# Design review: a minibinder against a Megaviridae nucleotide modification associated protein

The residue that gives this site its character is a tyrosine on the target, set among helices that also offer small hydrophobic side chains and a run of positive charge. The target is the nucleotide modification associated domain-containing protein from a Megaviridae environmental sample, and the sequence shown may be one domain of it. The binder is a minibinder of 71 residues. Structures and binding outcomes alike are computed here; nothing has been measured.

Target sequence: MTNNTNNTDKRVEQMMKVQHEGLELFKKKNMDYGDAFATYGAIGVLVRIGDKILRLQSITKNSLTLVNSESIRDTLIDLHNYSAMAIMLLDESIEENYPHAPPPSPLSDTTPELA

Starting design: SNNPTAEQLMSMKDEIYAFARQAKKENGSVSYDELADKAKKLAKEKGYPDPVLAFFKPLIKDYLKYSELDQ

Modelled complex:
């Protein structure tokens, strides 16, 4: 029987590695573009997310290959960051418009939103 | 009314990409400056706010980057 703690530690390390790569890319793009992602708030970020999804659909239309896997990975890192950035902008908007709103409820095992 | 809707931003993106495809067909290539000028002209024609080019700059650069990789 596989030790569940060992599998959990492996997945956390994998997630942390991807998140660290995302953070470094965010820093670089922030130096290049400043607050361009925030120009139209979270809605503008959703437009960027949609563009990246369309690109993934185009890249994988025929098949996944070694040549296109780097482009898929780059696009997925962008999507990871855009999701975080949309949350950042939503949190700012809620704080500005509803400064006394209760904080969002923590996630629970019985009602997962995203893994 | 000052900010474009998501639908308006997507429509403008589609027009920029269509212009890029036509320019590649006619001239073999298209540059960042050509696409940035197209975005700026479209923003003026549609009456969108001045920051629209800053919004499209990363999308244009990504489009050009991936067009080179996919050749």
């Amino acid at each position: 029987m596989t030790n569940n703690t060992n599998n959990t530690d492996k997945r956390v390390e994998q997630m942390m590695k991807v998140q660290h790569e995302g953070l470094e890319l965010f820093k670089k793009k922030n130096m290049d573009y400043g607050d361009a992602f925030a120009t139209y708030g979270a809605i503008g970020v959703l437009v960027r997310i949609g563009d990246k999804i369309l690109r993934l659909q185009s890249i994988t239309k025929n098949s996944l290959t070694l040549v296109n896997s780097e482009s898929i990975r780059d696009t997925l890192i962008d999507l990871h960051n855009y999701s975080a950035m949309a949350i950042m902008l939503l949190d700012e908007s809620i704080e500005e418009n509803y400064p006394h709103a209760p904080p969002p409820s923590p996630l629970s095992d019985t009602t997962p939103e995203l893994a | 009314s000052n900010n474009p809707t998501a639908e308006q931003l997507m429509s403008m993106k589609d027009e920029i990409y269509a212009f890029a495809r036509q320019a590649k067909k006619e001239n073999g290539s298209v540059s960042y400056d050509e696409l940035a000028d197209k975005a700026k002209k479209l923003a003026k024609e549609k009456g969108y706010p001045d920051p629209v080019l800053a919004f499209f700059k990363p999308l244009i650069k990504d489009y050009l980057k991936y067009s080179e990789l996919d050749q």

The tyrosine is the target's Tyr40. In the starting model, the binder meets it with Asn3 and Pro4 from the N-terminal loop, Leu9 from helix 1 and Phe55 from helix 3. Helix 1 continues past the target's Val47 towards Asp51, where the binder's Lys13 and Tyr17 sit. Helix 3 runs past the target's Tyr33 and Arg48, then on to Lys52 and Arg55, which face the binder's Asp62 and Asp70. Each mutant below is compared with the best design so far.

## K13I

When K13I is modeled, the complex with the target is predicted to be stabilized. Residue 13 lies on helix 1 of the binder. Lys13 packs against the target's Asp51 and forms a salt bridge with it; Ile13 gives that up and makes only light contact with Val47 and Asp51. Elsewhere, the binder's Asp62 gains salt bridges with the target's Lys29 and Arg48, while Phe55 loses its contact with Val47 and its backbone hydrogen bond to Arg48. A plausible reason for the gain is that a hydrophobic side chain suits the neighborhood of Val47, though the contacts alone do not settle it. Ile13 is carried forward.

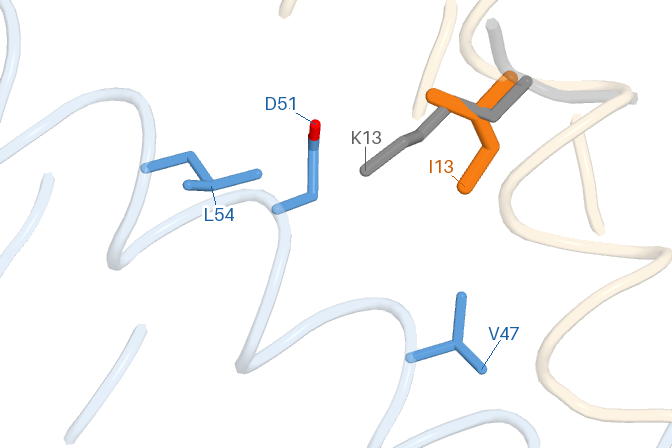
K13I in close-up, with the old side chain in gray, the new one in orange and the target's Val47, Asp51 and Leu54 in blue. The close-ups each come from a single predicted structure, whose polar contacts are dashed; some don't hold up in repeat predictions, and the text doesn't count them.

## F55Y/L59I

For F55Y/L59I, the predicted call is enhanced binding. Both residues are on helix 3. Phe55 packs on the target's Thr39, Tyr40, Gly44 and Arg48; Tyr55 keeps all four contacts and adds a side-chain hydrogen bond to the backbone of Gly44. Ile59 packs on Arg48 just as Leu59 does. The added hydrogen bond is the likeliest source of the gain, but the two substitutions arrive together and cannot be scored apart. Both join the best design so far.

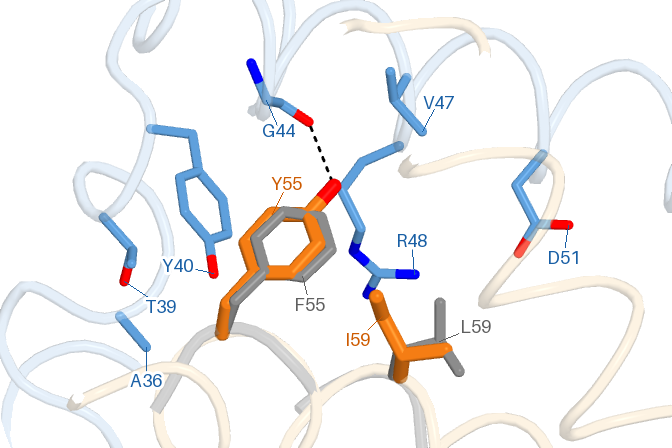
F55Y/L59I in close-up, with the target's Ala36, Thr39, Tyr40, Gly44, Val47, Arg48 and Asp51.

## V52L/P58F

The V52L/P58F mutant's affinity for the target is predicted to decrease by a wide margin. Val52, in the loop before helix 3, only grazes the target's Tyr40, whereas Leu52 packs on Thr39 and Tyr40 and forms a backbone hydrogen bond to Tyr40. Pro58, on helix 3, packs on Tyr33 and Ala36; Phe58 adds Phe37, Arg48 and Tyr82. Despite these gains, the binder's Tyr55 loses Arg48, Lys57 loses Tyr33 and Tyr66 loses Arg55. Phe58 may simply be too large to fit without disturbing its neighbors. The best design so far stays as it is.

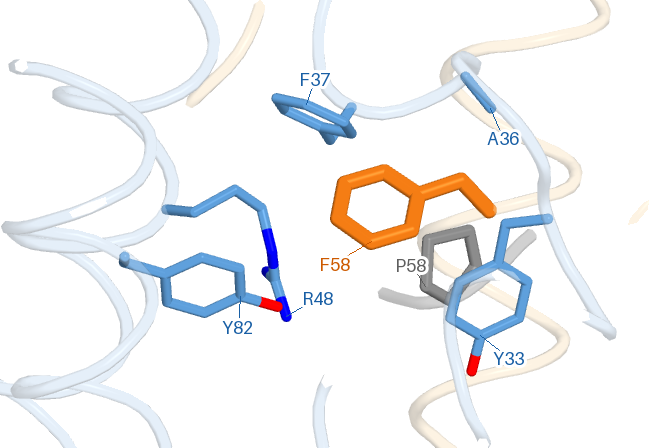
P58F in close-up, with the target's Tyr33, Ala36, Phe37, Arg48 and Tyr82.

## P51K/Y55F

Following P51K/Y55F, the complex with the target is predicted to be much less stable. In the loop, Pro51 hardly meets the target's Thr39, while Lys51 packs on both Thr39 and Tyr40. On helix 3, Phe55 retains the packing of Tyr55 on Thr39, Tyr40, Gly44 and Arg48 but loses the hydrogen bond to the backbone of Gly44. That missing polar contact is a reasonable suspect, although Lys51 changes at the same time. Neither substitution is kept.

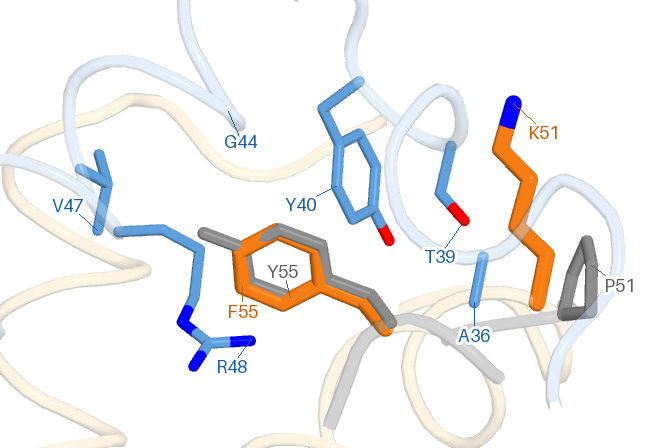
P51K/Y55F in close-up, with the target's Ala36, Thr39, Tyr40, Gly44, Val47 and Arg48.

## K57E/D62S

The K57E/D62S mutant of the binder is predicted to lose a great deal of affinity. Both positions are on helix 3. In the best design so far, Lys57 packs on the target's Tyr33, and Asp62 forms salt bridges with Arg48 and Lys52 while sitting close to the like-charged Asp78. The model does not settle on a placement for the mutant, so there are no new contacts to interpret. Serine carries no charge to answer the target's basic residues, which probably hurts, but the share due to Glu57 is unknown. Lys57 and Asp62 remain.

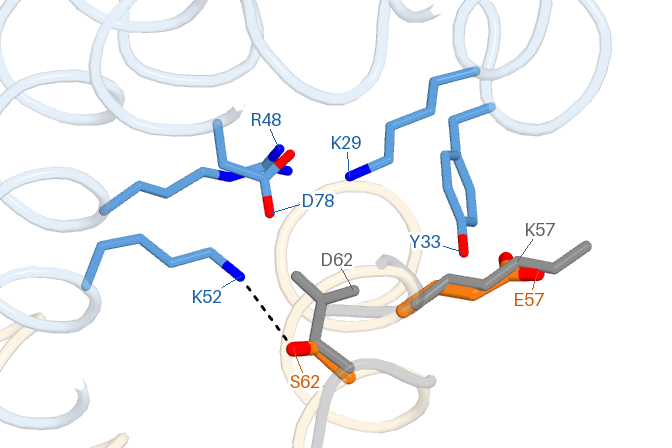
K57E/D62S in close-up, with the target's Lys29, Tyr33, Arg48, Lys52 and Asp78.

## P4L/Y55R

The P4L/Y55R mutant binds the target far worse, probably, as the model sees it. Pro4, in the N-terminal loop, packs on the target's Tyr40. Tyr55 packs on Thr39, Tyr40, Gly44 and Arg48 and makes its hydrogen bond to the Gly44 backbone. No reliable arrangement of the mutant emerges to show what replaces these. Arg55 would put a positive charge near the target's own Arg48, a likely source of trouble, but the test does not separate it from Leu4. The best design so far is unchanged.

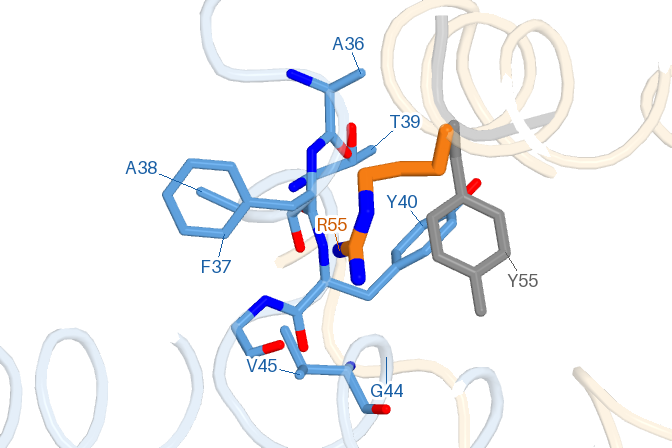
Y55R in close-up, the mutant laid onto the earlier design's pose, with the target's Ala36, Phe37, Ala38, Thr39, Tyr40, Gly41, Gly44 and Val45.

## L9F/D70R

When L9F/D70R is modeled, the complex with the target is predicted to be strongly destabilized. Leu9, on helix 1, packs on the target's Tyr40 and Val47. Asp70, near the end of helix 3, forms a salt bridge with Arg55. The mutant's position on the target is too uncertain to read. Arg70 would replace attraction to Arg55 with repulsion, which plausibly contributes; what the larger Phe9 does cannot be told from this pair. Leu9 and Asp70 stay.

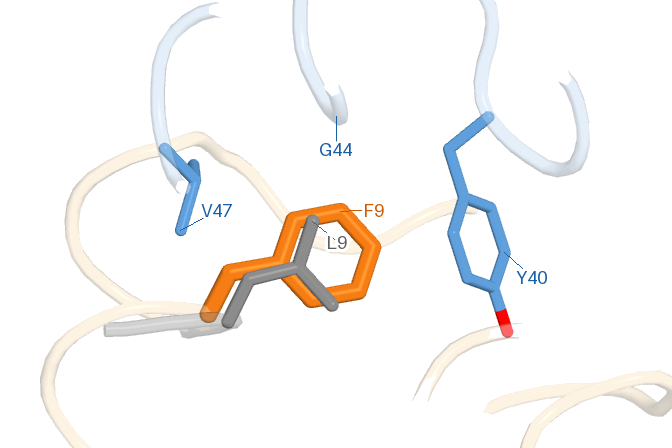
L9F in close-up, with the target's Tyr40, Gly44 and Val47.

## A6Q/Y55A

For A6Q/Y55A, the predicted call is greatly reduced binding. Ala6, on helix 1, lies at the edge of contact with the target's Ile43 and Val47. Tyr55 holds its packing against Thr39, Tyr40, Gly44 and Arg48, plus the hydrogen bond to the Gly44 backbone. The model offers no dependable pose for the pair. Alanine at 55 removes both the aromatic ring and the hydroxyl, so a loss there would be unsurprising, though Gln6 may share the blame. Neither substitution goes forward.

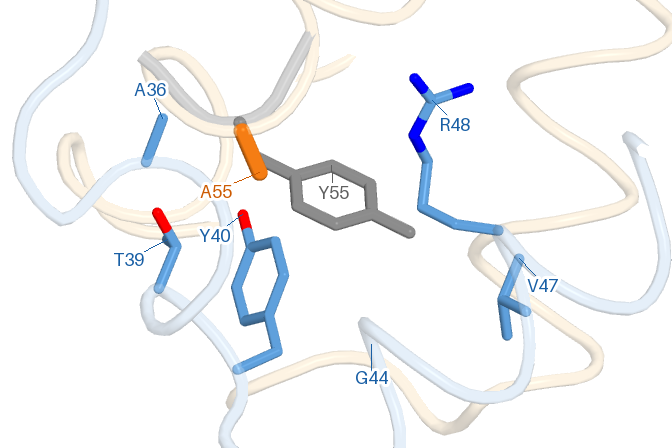
Y55A in close-up, the mutant laid onto the earlier design's pose, with the target's Ala36, Thr39, Tyr40, Gly44, Val47 and Arg48.

## A6Y/L69E

The A6Y/L69E mutant's affinity for the target is predicted to increase. On helix 1, Ala6 has only slight contact with the target's Ile43 and Val47; Tyr6 packs on Leu46 and Val47. On helix 3, Leu69 brushes Val67, while Glu69 forms a salt bridge with Arg55. In addition, the binder's Tyr55 gains a backbone hydrogen bond to Arg48, and Tyr66 gains a hydrogen bond to Lys52. Fuller hydrophobic cover and a new charge pair both fit the gain, and nothing here divides the credit. Tyr6 and Glu69 are carried forward.

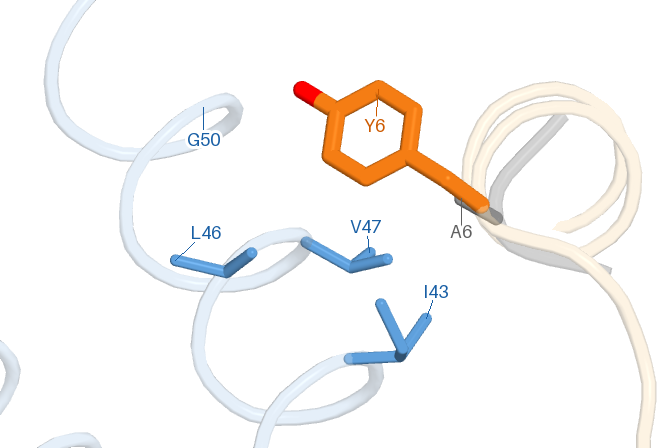
A6Y in close-up, with the target's Ile43, Leu46, Val47 and Gly50.

## L9V

Following L9V, the complex with the target is predicted to be less stable. This substitution stands alone, so the result belongs to it. Val9 still packs on the target's Tyr40 and Val47, as Leu9 does. The binder's Met12 and Val52 gain contact with Tyr40, and Asp62 gains a salt bridge with Arg48, but Tyr55 loses both its packing on Arg48 and its backbone hydrogen bond to it. Valine is smaller than leucine and probably fills the space beside Tyr40 less well. Leu9 is retained.

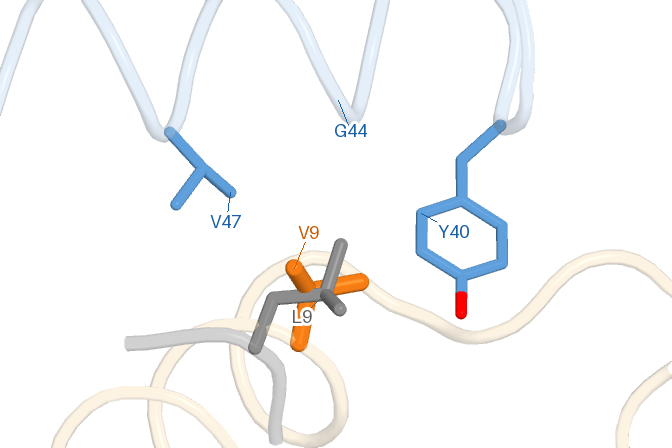
L9V in close-up, with the target's Tyr40, Gly44 and Val47.

## P58A/K61Y

The P58A/K61Y mutant of the binder is predicted to lose affinity. On helix 3, Pro58 packs on the target's Tyr33 and Arg48, while Ala58 keeps only Tyr33. Lys61 skims Tyr33, and Tyr61 packs on it properly. Asp62 gains a salt bridge with Arg48 and Glu69 a hydrogen bond to Ser71, but the backbone hydrogen bond from Tyr55 to Arg48 disappears. The smaller Ala58 may cost useful surface, though the pair leaves that open. The best design so far stands.

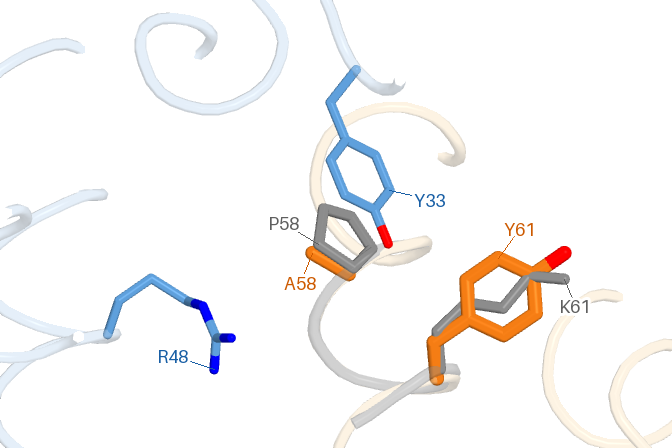
P58A/K61Y in close-up, with the target's Tyr33 and Arg48.

## M10F/D62G

The M10F/D62G mutant binds the target far worse, probably, on the model's account. Met10, on helix 1, packs on the target's Val47. Asp62, on helix 3, forms a salt bridge with Lys52 and lies close to Asp78. The predicted placement is too loose to yield contacts for Phe10 or Gly62. Glycine has no side chain with which to answer Lys52, a likely part of the loss, but Phe10 is untested by itself. Met10 and Asp62 are kept.

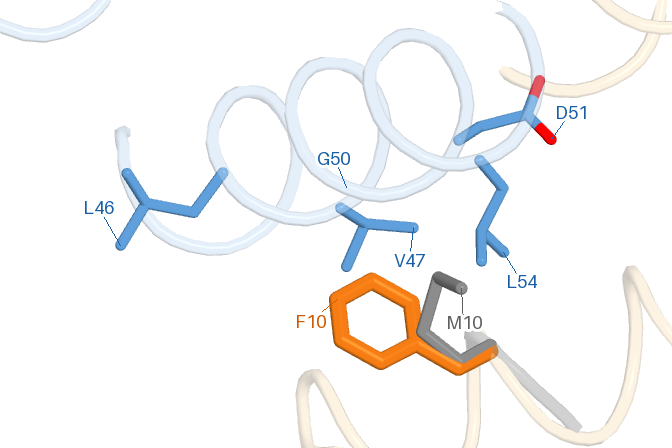
M10F in close-up, the mutant laid onto the earlier design's pose, with the target's Leu46, Val47, Gly50, Asp51 and Leu54.

## Y17F/Y55F

When Y17F/Y55F is modeled, the complex with the target is predicted to be strongly destabilized. Tyr17, on helix 1, packs on the target's Asp51 and hydrogen-bonds to it; Phe17 retains only a faint contact. On helix 3, Phe55 still packs on Thr39, Tyr40 and Gly44 and picks up Val47, but Arg48 is lost, as are the hydrogen bonds to Arg48 and to the Gly44 backbone. Each substitution removes a hydroxyl, and the loss of polar contacts is a fair explanation for the pair. Both tyrosines stay in the best design so far.

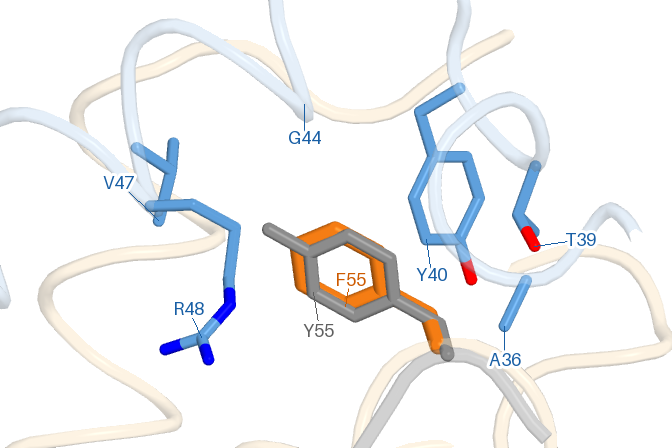
Y55F in close-up, with the target's Ala36, Thr39, Tyr40, Gly44, Val47 and Arg48.

## E7Q/E34Q

For E7Q/E34Q, the predicted call is essentially no change in binding. Glu7 is on helix 1 and Glu34 on helix 2, and neither has a lasting contact with the target, before or after the substitution. Removing two negative charges that do not meet the target would be expected to matter little. The glutamates remain, since the mutant offers no improvement.

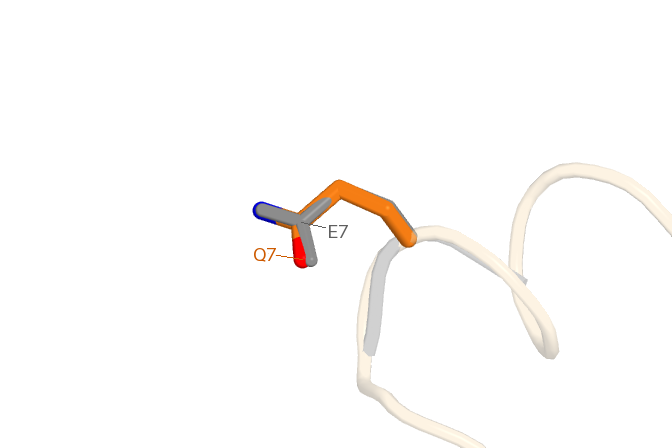
E7Q in close-up, with no target residue near enough to be drawn.

## Y55D/Y66E

The Y55D/Y66E mutant's affinity for the target is predicted to decrease. Asp55 forms a salt bridge with the target's Arg48 and side-chain hydrogen bonds to the backbone of Thr39 and Tyr40, and it packs on Ala38, Tyr40 and Gly44. Tyr55's packing on Thr39 and its hydrogen bond to Gly44 are gone. Glu66 keeps contact with Arg55 and adds a salt bridge there, but loses Tyr66's hydrogen bond to Lys52, and Glu69 loses its own salt bridge with Arg55. The binder's Pro49 and Tyr48 move into contact with Tyr40. New charge pairs apparently do not make up for the missing aromatic ring at 55, although the role of Glu66 is unresolved. Neither substitution is adopted.

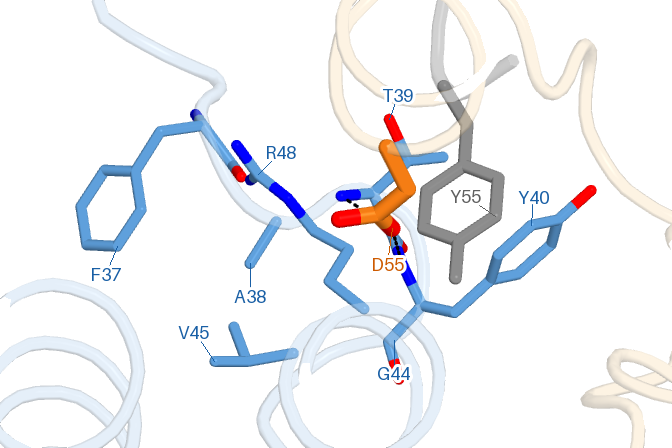
Y55D in close-up, with the target's Phe37, Ala38, Thr39, Tyr40, Gly44, Val45 and Arg48.

## L9V/D62N

Following L9V/D62N, the complex with the target is predicted to be much less stable. Leu9 packs on the target's Tyr40 and Val47, and Asp62 forms its salt bridge with Lys52 near Asp78. No trustworthy pose is available for the double mutant. L9V alone, made from this same best design, is predicted to cost less, so adding D62N appears to deepen the loss. Asparagine is similar in size to aspartate but uncharged, which points to the charge. Leu9 and Asp62 stay.

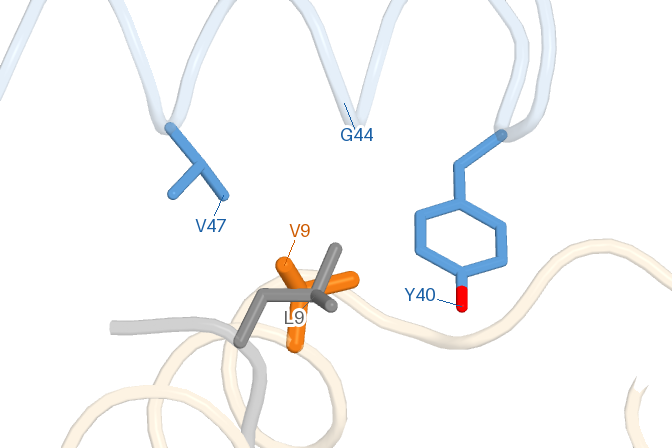
L9V in close-up, from the L9V/D62N mutant, with the target's Tyr40, Gly44 and Val47.

## P4L/Y66N

The P4L/Y66N mutant of the binder is predicted to gain affinity. Leu4 packs on the target's Tyr40, as Pro4 does. Asn66 keeps Tyr66's packing on Arg55 but gives up the hydrogen bond to Lys52. Tyr6 now also reaches Ile43, and Val52 packs on Thr39 and forms a backbone hydrogen bond to Tyr40. Against that, Tyr55 loses its packing on Arg48 and its backbone hydrogen bond there. The contacts move in both directions and do not clearly explain the gain. Leu4 and Asn66 both enter the best design so far.

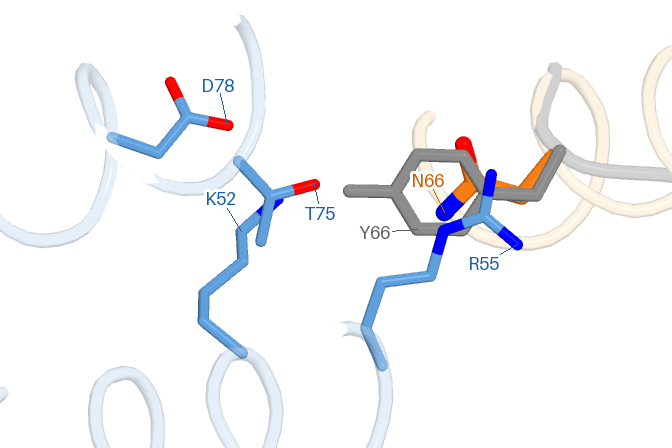
Y66N in close-up, with the target's Lys52, Arg55, Thr75 and Asp78.

## I13M/P51K

The I13M/P51K mutant binds the target about equally well, probably, by the model's estimate. Met13 packs on the target's Val47 and Asp51, which Ile13 only touches lightly. Lys51 packs on Thr39 and Tyr40, where Pro51 has a marginal contact with Tyr40 alone. Pro58 gains Ala36, while Val52 loses Thr39. Both Ile13 and Met13 are hydrophobic, which may be why they are interchangeable here, though offsetting effects from Lys51 are possible. The best design so far is left alone.

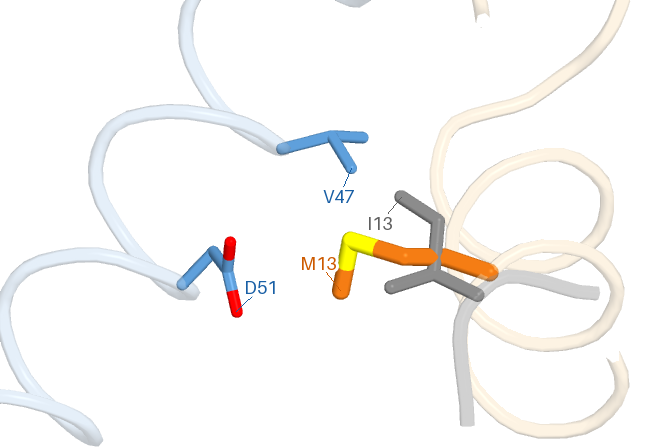
I13M in close-up, with the target's Val47 and Asp51.

## Y6F/P58A

When Y6F/P58A is modeled, the complex with the target is predicted to be strongly destabilized. Phe6 packs on the target's Ile43, Leu46 and Val47, exactly the residues Tyr6 covers. Pro58 packs on Tyr33, while Ala58 has only weak contact with Tyr33 and Arg48. The smaller side chain at 58 may account for some of the loss, but these modest contact changes do not explain its size. Tyr6 and Pro58 are kept.

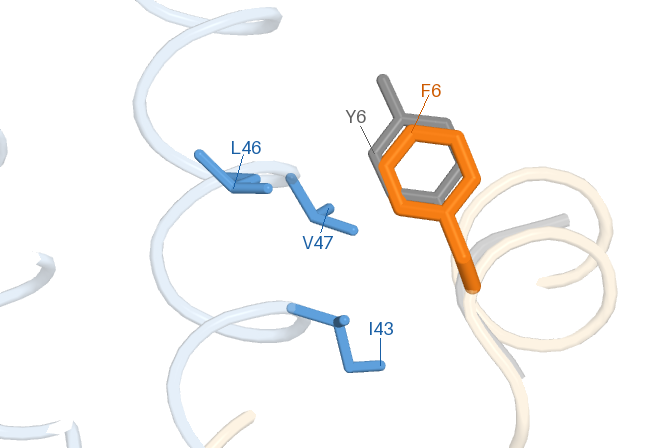
Y6F in close-up, with the target's Ile43, Leu46 and Val47.

## The final design

The best design overall is the one reached with P4L/Y66N. Relative to the start it carries P4L, A6Y, K13I, F55Y, L59I, Y66N and L69E, and it is predicted to bind far better.

Final design: SNNLTYEQLMSMIDEIYAFARQAKKENGSVSYDELADKAKKLAKEKGYPDPVLAYFKPIIKDYLKNSEEDQ

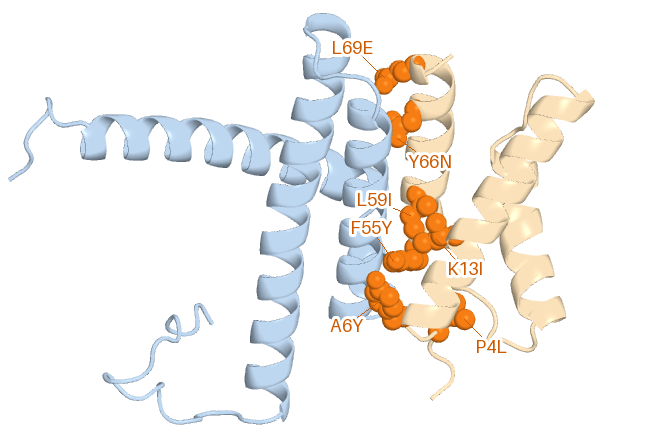
The whole final complex, with the target in pale blue, the binder in pale orange and the side chains that differ from the start as orange spheres.

## What this target wants from a binder

The predictions favor a tyrosine at binder position 55, set against the target's Thr39, Tyr40 and Gly44. Phenylalanine, arginine, alanine and aspartate all lose there, always with a second substitution present. The phenylalanine results suggest that the hydroxyl matters as well as the ring.

Around Tyr40 and Val47, the predictions favor hydrophobic side chains of the right size. Leu9 is the clearest case, because valine loses on its own; phenylalanine also fails there, but only alongside D70R. Leucine is acceptable at position 4. Tyr6 covers Ile43, Leu46 and Val47, and its advantage over phenylalanine is tested only together with P58A. At position 13, isoleucine is preferred to lysine, and methionine looks equivalent. Met10 is best left in place, on thinner evidence.

Towards the basic patch, the binder needs negative charge. Asp62 faces the target's Lys29, Arg48 and Lys52, and serine, glycine and asparagine all do badly there, each in company. Asp70 pairs with Arg55, and an arginine in its place is a poor bet. Tyr17 is worth keeping for its hydrogen bond to Asp51.

Beside Tyr33, Pro58 looks hard to improve: both the larger phenylalanine and the smaller alanine appear only in losing pairs. Lys57 packs on the same tyrosine and has no better replacement so far. Positions 7 and 34 lie away from the interface and seem free to vary.

The main things to avoid are removing the ring or hydroxyl at 55, neutralizing Asp62, and counting new contacts as proof of improvement. Several mutants gain contacts and are still predicted to bind worse.